# Substitutions in a helical minibinder against a putative phage-associated protein

The target was a putative phage-associated protein from Gammaproteobacteria, or possibly one domain of it.

Target sequence: MANSVDVARELLKLANKDGKSLTNMQLQKLVYIAHGLHLAYHDKPLLDEEVSAWKHGPVIPKVYYAFKQYLNTAIDTQTEGSPQLGFSSDEIDSIRGAYDNFAKFNGWTLRNITHKEGSPWWKVWYDRKGRETFNAIIPNSVIKEHYLTIKETGKATIL

Its binding site combined nonpolar and aromatic side chains, including M25, W54, Y64, L71 and W108, with the positive charges of K55 and R111.

Starting binder, 87 residues: MIEEVKKIIEELLKELLKAIEEYLKNPTPENKKKLKKVFDKAEKLEDLYLKLLEKVKDPKKKAEYEAFNEKVDELMEIGYGLVGPQR

The predicted pose of the binder on its target:
Amino acid sequence: MANSVDVARELLKLANKDGKSLTNMQLQKLVYIAHGLHLAYHDKPLLDEEVSAWKHGPVIPKVYYAFKQYLNTAIDTQTEGSPQLGFSSDEIDSIRGAYDNFAKFNGWTLRNITHKEGSPWWKVWYDRKGRETFNAIIPNSVIKEHYLTIKETGKATIL
Amino acid sequence: MIEEVKKIIEELLKELLKAIEEYLKNPTPENKKKLKKVFDKAEKLEDLYLKLLEKVKDPKKKAEYEAFNEKVDELMEIGYGLVGPQR
Repeated sequence: MANSVDVARELLKLANKDGKSLTNMQLQKLVYIAHGLHLAYHDKPLLDEEVSAWKHGPVIPKVYYAFKQYLNTAIDTQTEGSPQLGFSSDEIDSIRGAYDNFAKFNGWTLRNITHKEGSPWWKVWYDRKGRETFNAIIPNSVIKEHYLTIKETGKATIL
Repeated sequence: MIEEVKKIIEELLKELLKAIEEYLKNPTPENKKKLKKVFDKAEKLEDLYLKLLEKVKDPKKKAEYEAFNEKVDELMEIGYGLVGPQR
């Protein structure tokens, strides 16, 4: 299990190595996806905090608050990327898996695929009254169940 | 019609950014109320924009409108974190 902001900084480090930038929206969704992959492939939580359901999809609040100063601009990956973090091999696998498969998508696309009917976010937002409660939790059990289906089918159109 | 809504959102985003910055610098109840008003207005217009965007069939135009909305979404998510609990 890892600090959620450290996971975010590892993703920013990978982007910096690729000469790419990430927005806050992309970063939120990639951290969430890494957590989902870890739950399904390694049967334990990646993040040291729970995922929240906000209007625009799943959010990790500590990551939101750590990078909110960038507002709607690209995050400075050279400054914010962490060069040395102590992740286990399973944690690295999940973080790299999220990055390699999904960092190519813009924030709009990542928002939409994590926001679709049938997603863990959608179940909390609509089925569990998340839209009525600030910062409603998306339980790890709901995320894991969904990502196990992705693992078994190979279909990642709804995350 | 989506171009007209886009233009209105562009101006409203300037107001929203200013209200966010003012509240972060000086988090008074008055500044929170001002931010909430601008955020609620922007949220309604974003909802309308997204409905109109669903109807756009030209792939190039749709991509243009989606890229614009990415900037809207980024700022709206920040606003939601600050004043969104009333939803």

The binder met this site mainly through its third helix, with support from the other two. All structures and binding outcomes here came from computation, and none was measured. Each trial altered the running best, initially the starting design, and was compared with it.

## Trial 1: E43V, E74M, Y80Q

Binder E43 formed a salt bridge with target K55, E74 hydrogen-bonded to target T23, and Y80 lay against the target's W54, K55, W125 and F134. With valine, methionine and glutamine in their places, predicted affinity fell sharply. No reliable binding arrangement emerged, perhaps because a charge pair, a hydrogen bond and a ring were removed together.

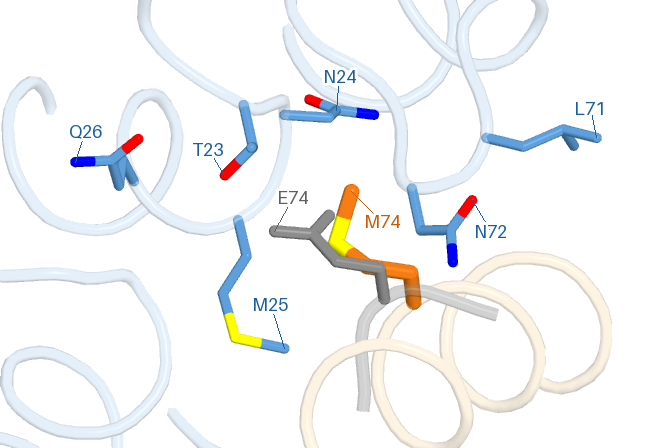
Binder E74M, with the old side chain in gray, the new in orange, and target residues including T23, M25 and N72 in blue. Dashes in these pictures mark polar contacts in a single prediction; the text goes by what most predictions agree on, which may be fewer bonds.

## Trial 2: E43K, K71R, R87K

E43K reversed the charge facing target K55, while two conservative substitutions replaced K71, which grazed target N72, and R87, which grazed target E132 and T133. Predicted affinity again fell steeply. The binder's placement was uncertain, but repulsion from target K55 was a plausible cause.

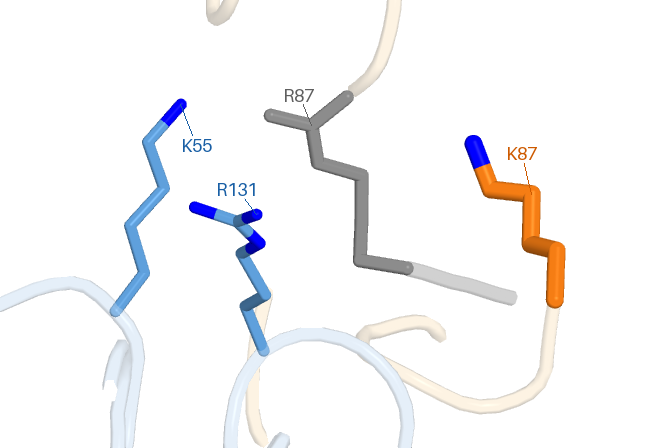
Binder R87K near target K55 and R131, with the variant overlaid on the earlier design's pose.

## Trial 3: E43L, Y80H

Leucine replaced the glutamate paired with target K55, and histidine replaced the tyrosine lying against target W54 and F134. A large fall in predicted affinity followed, with no dependable pose. The missing charge, the smaller and more polar ring, or both may have been responsible.

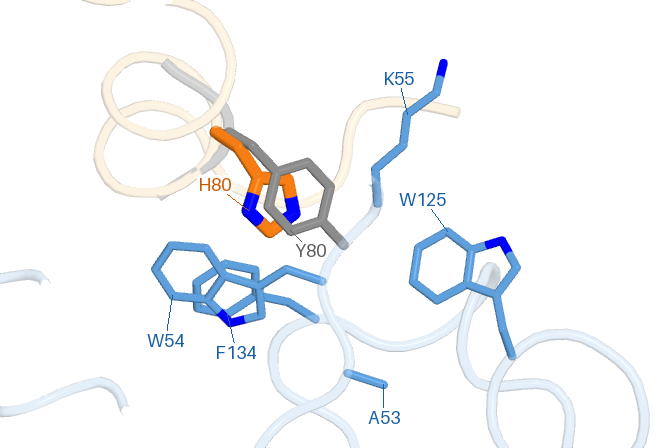
Binder Y80H near target W54, K55, W125 and F134, with the variant overlaid on the earlier design's pose.

## Trial 4: E43D, E77D

Two binder glutamates, bridging to target K55 and K29 respectively, were each shortened by one carbon. Predicted affinity fell, and the starting design remained the running best. The aspartates may have lacked reach, although the pose was too uncertain to tell. E43 had never been changed alone, so its share in these losses was unresolved.

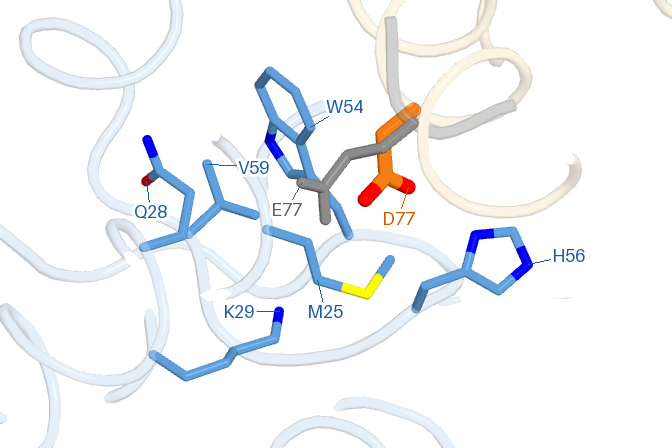
Binder E77D beside target M25, Q28, K29 and V59.

## Trial 5: D73E, E74G

Binder D73, which touched target M25 and H56 and paired with target R111, was lengthened to glutamate. E74, in contact with target T23, M25 and N72, became glycine. Predicted affinity rose, and both substitutions were carried forward.

E73 kept the salt bridge and reached target W108, while G74 made little contact. Binder K71 gained a backbone hydrogen bond to target N72. Removing a side chain may have let the helix settle closer, but neither substitution was tested separately.

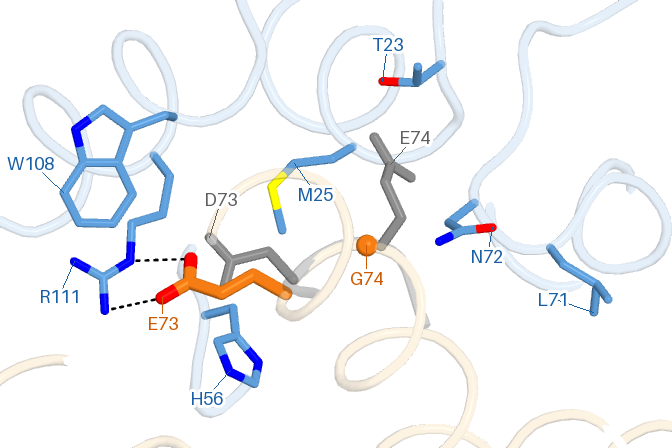
Binder D73E and E74G with target M25, H56, N72, W108 and R111.

## Trial 6: E77F

Binder E77 rested on target M25 and V59 and formed a salt bridge with target K29. When phenylalanine replaced it, predicted affinity rose sharply, giving a new running best.

The ring nestled among the target's N24, M25, Q28, W54, H56, V59 and Y64, and binder L82 gained a backbone hydrogen bond to target Y64. Burying a carboxylate means stripping away tightly held water, whereas burying a nonpolar ring is favorable. In this partly aromatic pocket, that difference and the fuller packing probably outweighed the lost salt bridge.

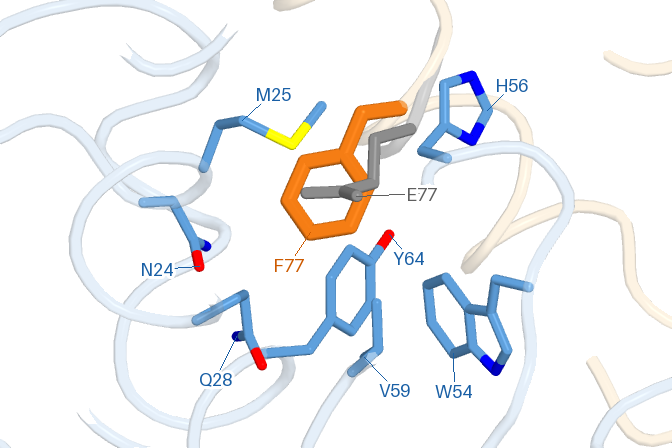
Binder E77F among target M25, Q28, W54, H56, V59 and Y64.

## Trial 7: L24W, F77N

Tryptophan replaced binder L24, which leaned on target K68, and asparagine replaced the pocket-filling F77. The result was a steep fall in predicted affinity. W24 added contact with target L71, but N77 retained only target W54, H56 and Y64. A small polar side chain likely left the pocket underfilled, though the tryptophan could also have contributed.

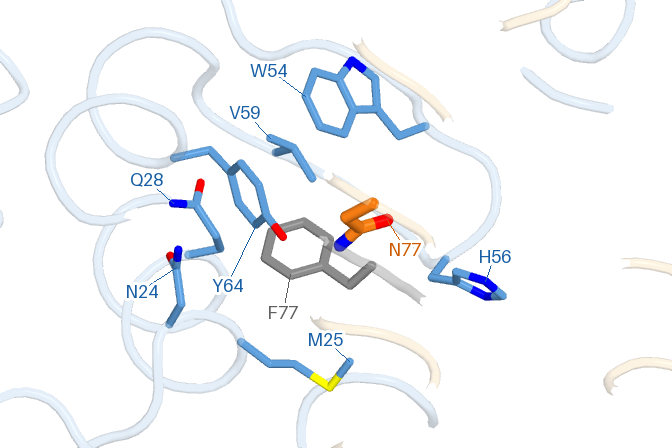
Binder F77N among target M25, W54, H56, V59 and Y64.

## Trial 8: L24M

The same binder leucine, resting on target K68, became methionine. Predicted affinity barely moved, and the substitution was not adopted. The flexible side chain reached target L71 as well as K68, but that extra contact apparently added little.

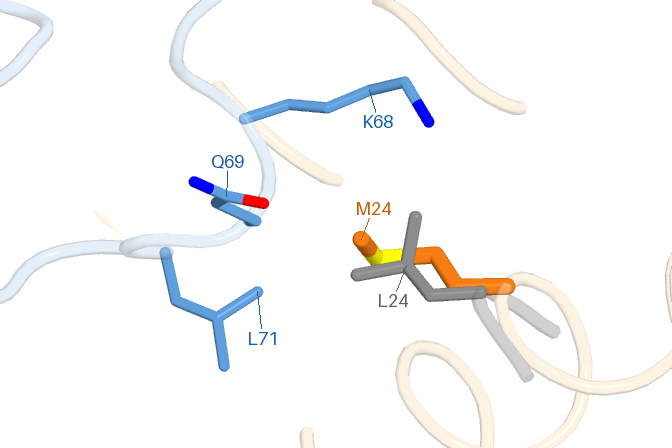
Binder L24M beside target K68, Q69 and L71.

## Trial 9: L17E, L24M, K44P

L24M, facing target K68, was combined with substitutions at binder L17, which now only brushed target L71, and K44, which had no lasting target contact. Predicted affinity rose, and all three entered the running best.

Binder E17, E21 and M24 all met target L71, while binder E46 gained a salt bridge to target K55 and a hydrogen bond to target H56. P44 stayed off the interface; since proline disturbs helices, it may have shifted nearby E46. Methionine alone had been neutral, so the gain probably required at least one of the other substitutions.

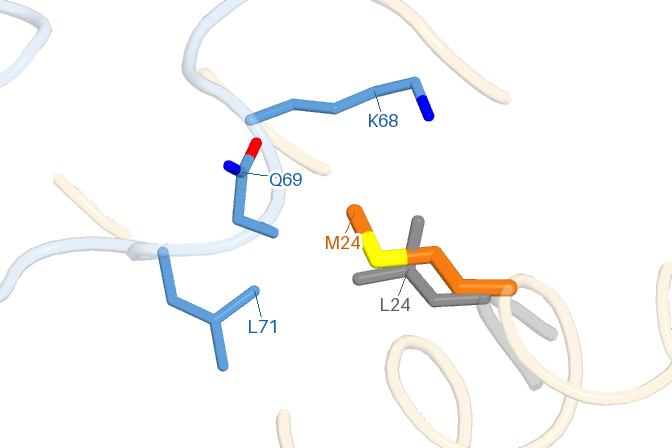
Binder L24M with target K68, Q69 and L71.

## Trial 10: R87Q

The binder's terminal arginine, lying against target F134, was exchanged for glutamine. Predicted affinity held about level, so R87 stayed. Q87 only skimmed target T133 and F134, suggesting that this terminal contact mattered little.

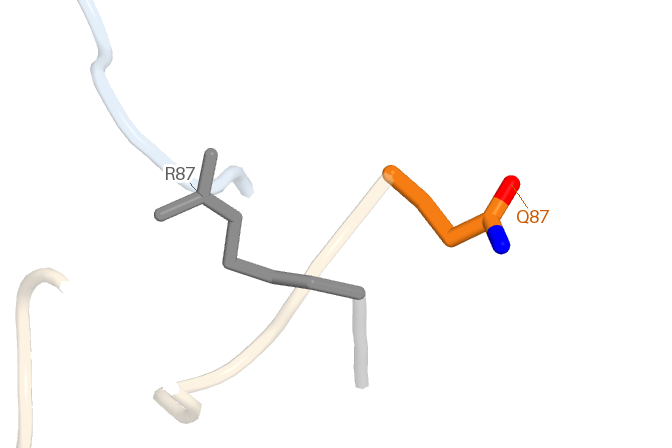
Binder R87Q, with the old binder overlaid on the new pose and no target residue near enough to draw.

## Trial 11: E66S, E70L

Binder E66 and E70 both touched target W108; E70 also met target N106 and hydrogen-bonded to the backbone of target G107. With serine and leucine in their places, predicted affinity fell.

S66 scarcely reached target W108. L70 covered target N106 to W108, but its side chain could not form the hydrogen bond, and binder E73 lost packing against target H56 and R111. Nonpolar contact apparently did not compensate for these losses.

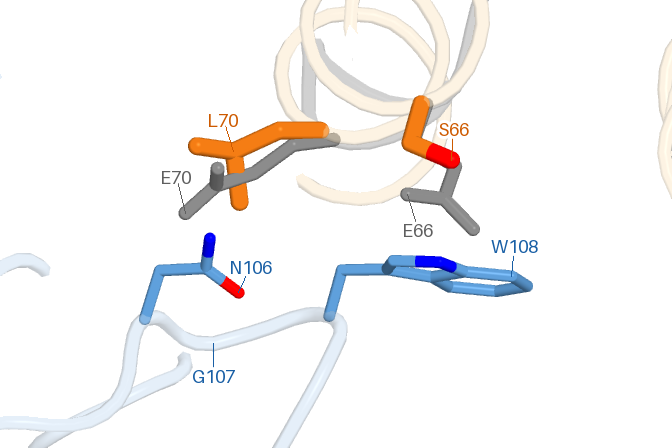
Binder E70L and E66S beside target N106, G107 and W108.

## Trial 12: E21K, M24R, F77Y

Basic residues replaced binder E21, on target L71, and M24, on target K68 and L71, while the pocket ring at 77 gained a hydroxyl. There was little change in predicted affinity, and the running best stood.

Y77 kept most pocket contacts and hydrogen-bonded to target Q28. R24 bonded to the backbone of target Q69, while K21 largely withdrew from target L71. The new hydrogen bonds may merely have replaced bonds to water, or offset lost packing.

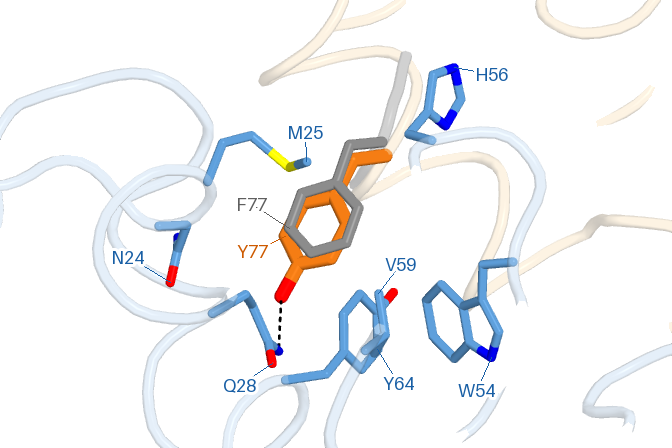
Binder F77Y among target M25, Q28, W54, V59 and Y64.

## Trial 13: F77W, I78V, L82D

The pocket ring was enlarged to tryptophan; binder I78, touching target Y64, K68 and L71, was trimmed to valine; and L82, on target K68, became aspartate. Predicted affinity fell far below that of the running best.

W77 touched the same pocket residues and D82 paired with target K68, but V78 packed against target L71 alone, and binder E17, E21 and E46 lost contacts. An oversized ring may have displaced the binder, or the thinner nonpolar packing at 78 and 82 may have been costly.

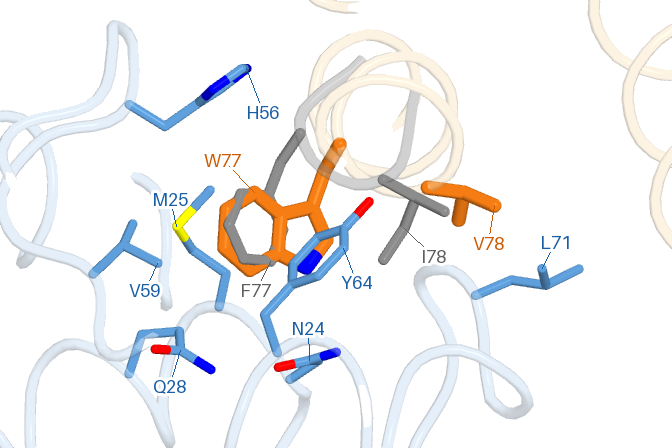
Binder F77W and I78V with target M25, H56, V59, Y64 and L71.

## Trial 14: M24F

Phenylalanine replaced the binder methionine spanning target K68 and L71. Predicted affinity was essentially unchanged, and M24 was retained. The ring met the same residues, suggesting a patch that accepted different shapes without rewarding bulk.

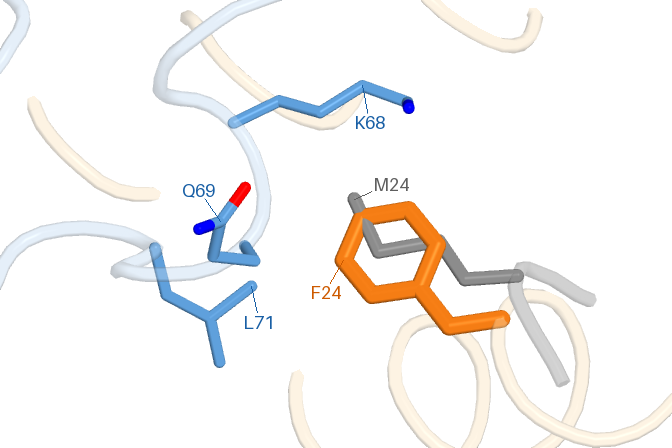
Binder M24F beside target K68, Q69 and L71.

## Trial 15: E66G

Binder E66, resting against target W108, was reduced to glycine. This left predicted affinity about the same, and E66 was kept. G66 hardly touched the tryptophan, so that contact seemed dispensable. By inference, E70L was the likelier cause of the fall in trial 11.

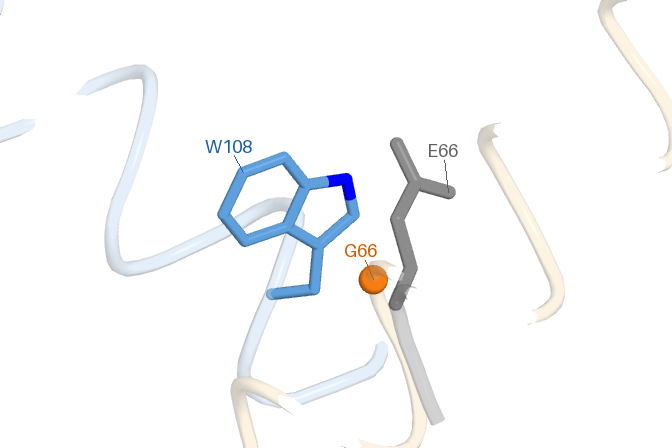
Binder E66G beside target W108.

## Trial 16: M24Y, E66Y, M76H

Tyrosines replaced binder M24, on target K68 and L71, and E66, on target W108; histidine replaced M76, which grazed target H56. Predicted affinity fell, and the variant was set aside.

Y24 hydrogen-bonded to the backbone of target K68, Y66 stayed on target W108, and H76 bonded to target H56. Binder E46, however, lost its links to target K55 and H56. The new histidine may have competed with E46, although its effect was not isolated.

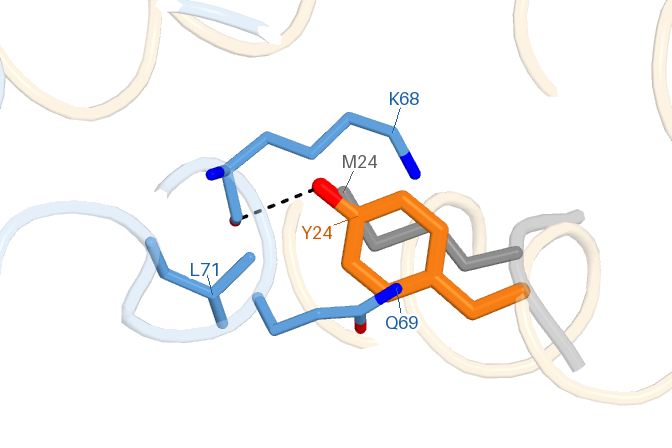
Binder M24Y beside target K68, Q69 and L71.

## The final design and the target's preferences

The best design overall came from trial 9. It carried L17E, L24M, K44P, D73E, E74G and E77F, with a confidently modelled interface and predicted affinity far above that of the start.

Final binder sequence: MIEEVKKIIEELLKELEKAIEEYMKNPTPENKKKLKKVFDKAEPLEDLYLKLLEKVKDPKKKAEYEAFNEKVEGLMFIGYGLVGPQR

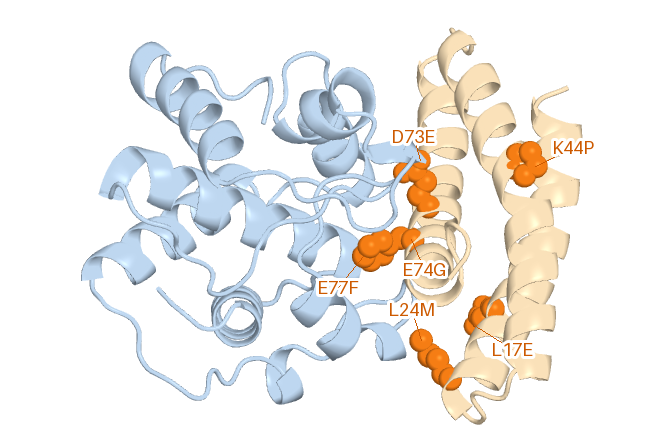
The final complex, with the target in pale blue, the binder in pale orange, and side chains that differ from the start as orange spheres.

Above all, the predictions favored phenylalanine at binder position 77, in the pocket around target M25, W54, V59 and Y64. Tyrosine appeared tolerable, whereas variants with aspartate, asparagine or tryptophan there, each accompanied by other substitutions, fared worse. Around that ring, the favored binder placed nonpolar I78 and L82 by target Y64 and K68, aromatic Y80 against target W54 and F134, and glycine at 74 beside a glutamate at 73 that paired with target R111.

The predictions also favored keeping the binder's acidic E43, E46 and D47 facing target K55, and E70 bonded to the backbone of target G107. Binder positions 24, 66 and 87 tolerated the single substitutions tried. The changes to avoid, judging from combined substitutions, were removing or reversing the charge at 43, replacing the tyrosine at 80 with a smaller polar residue, and giving up established contacts to gain new polar bonds.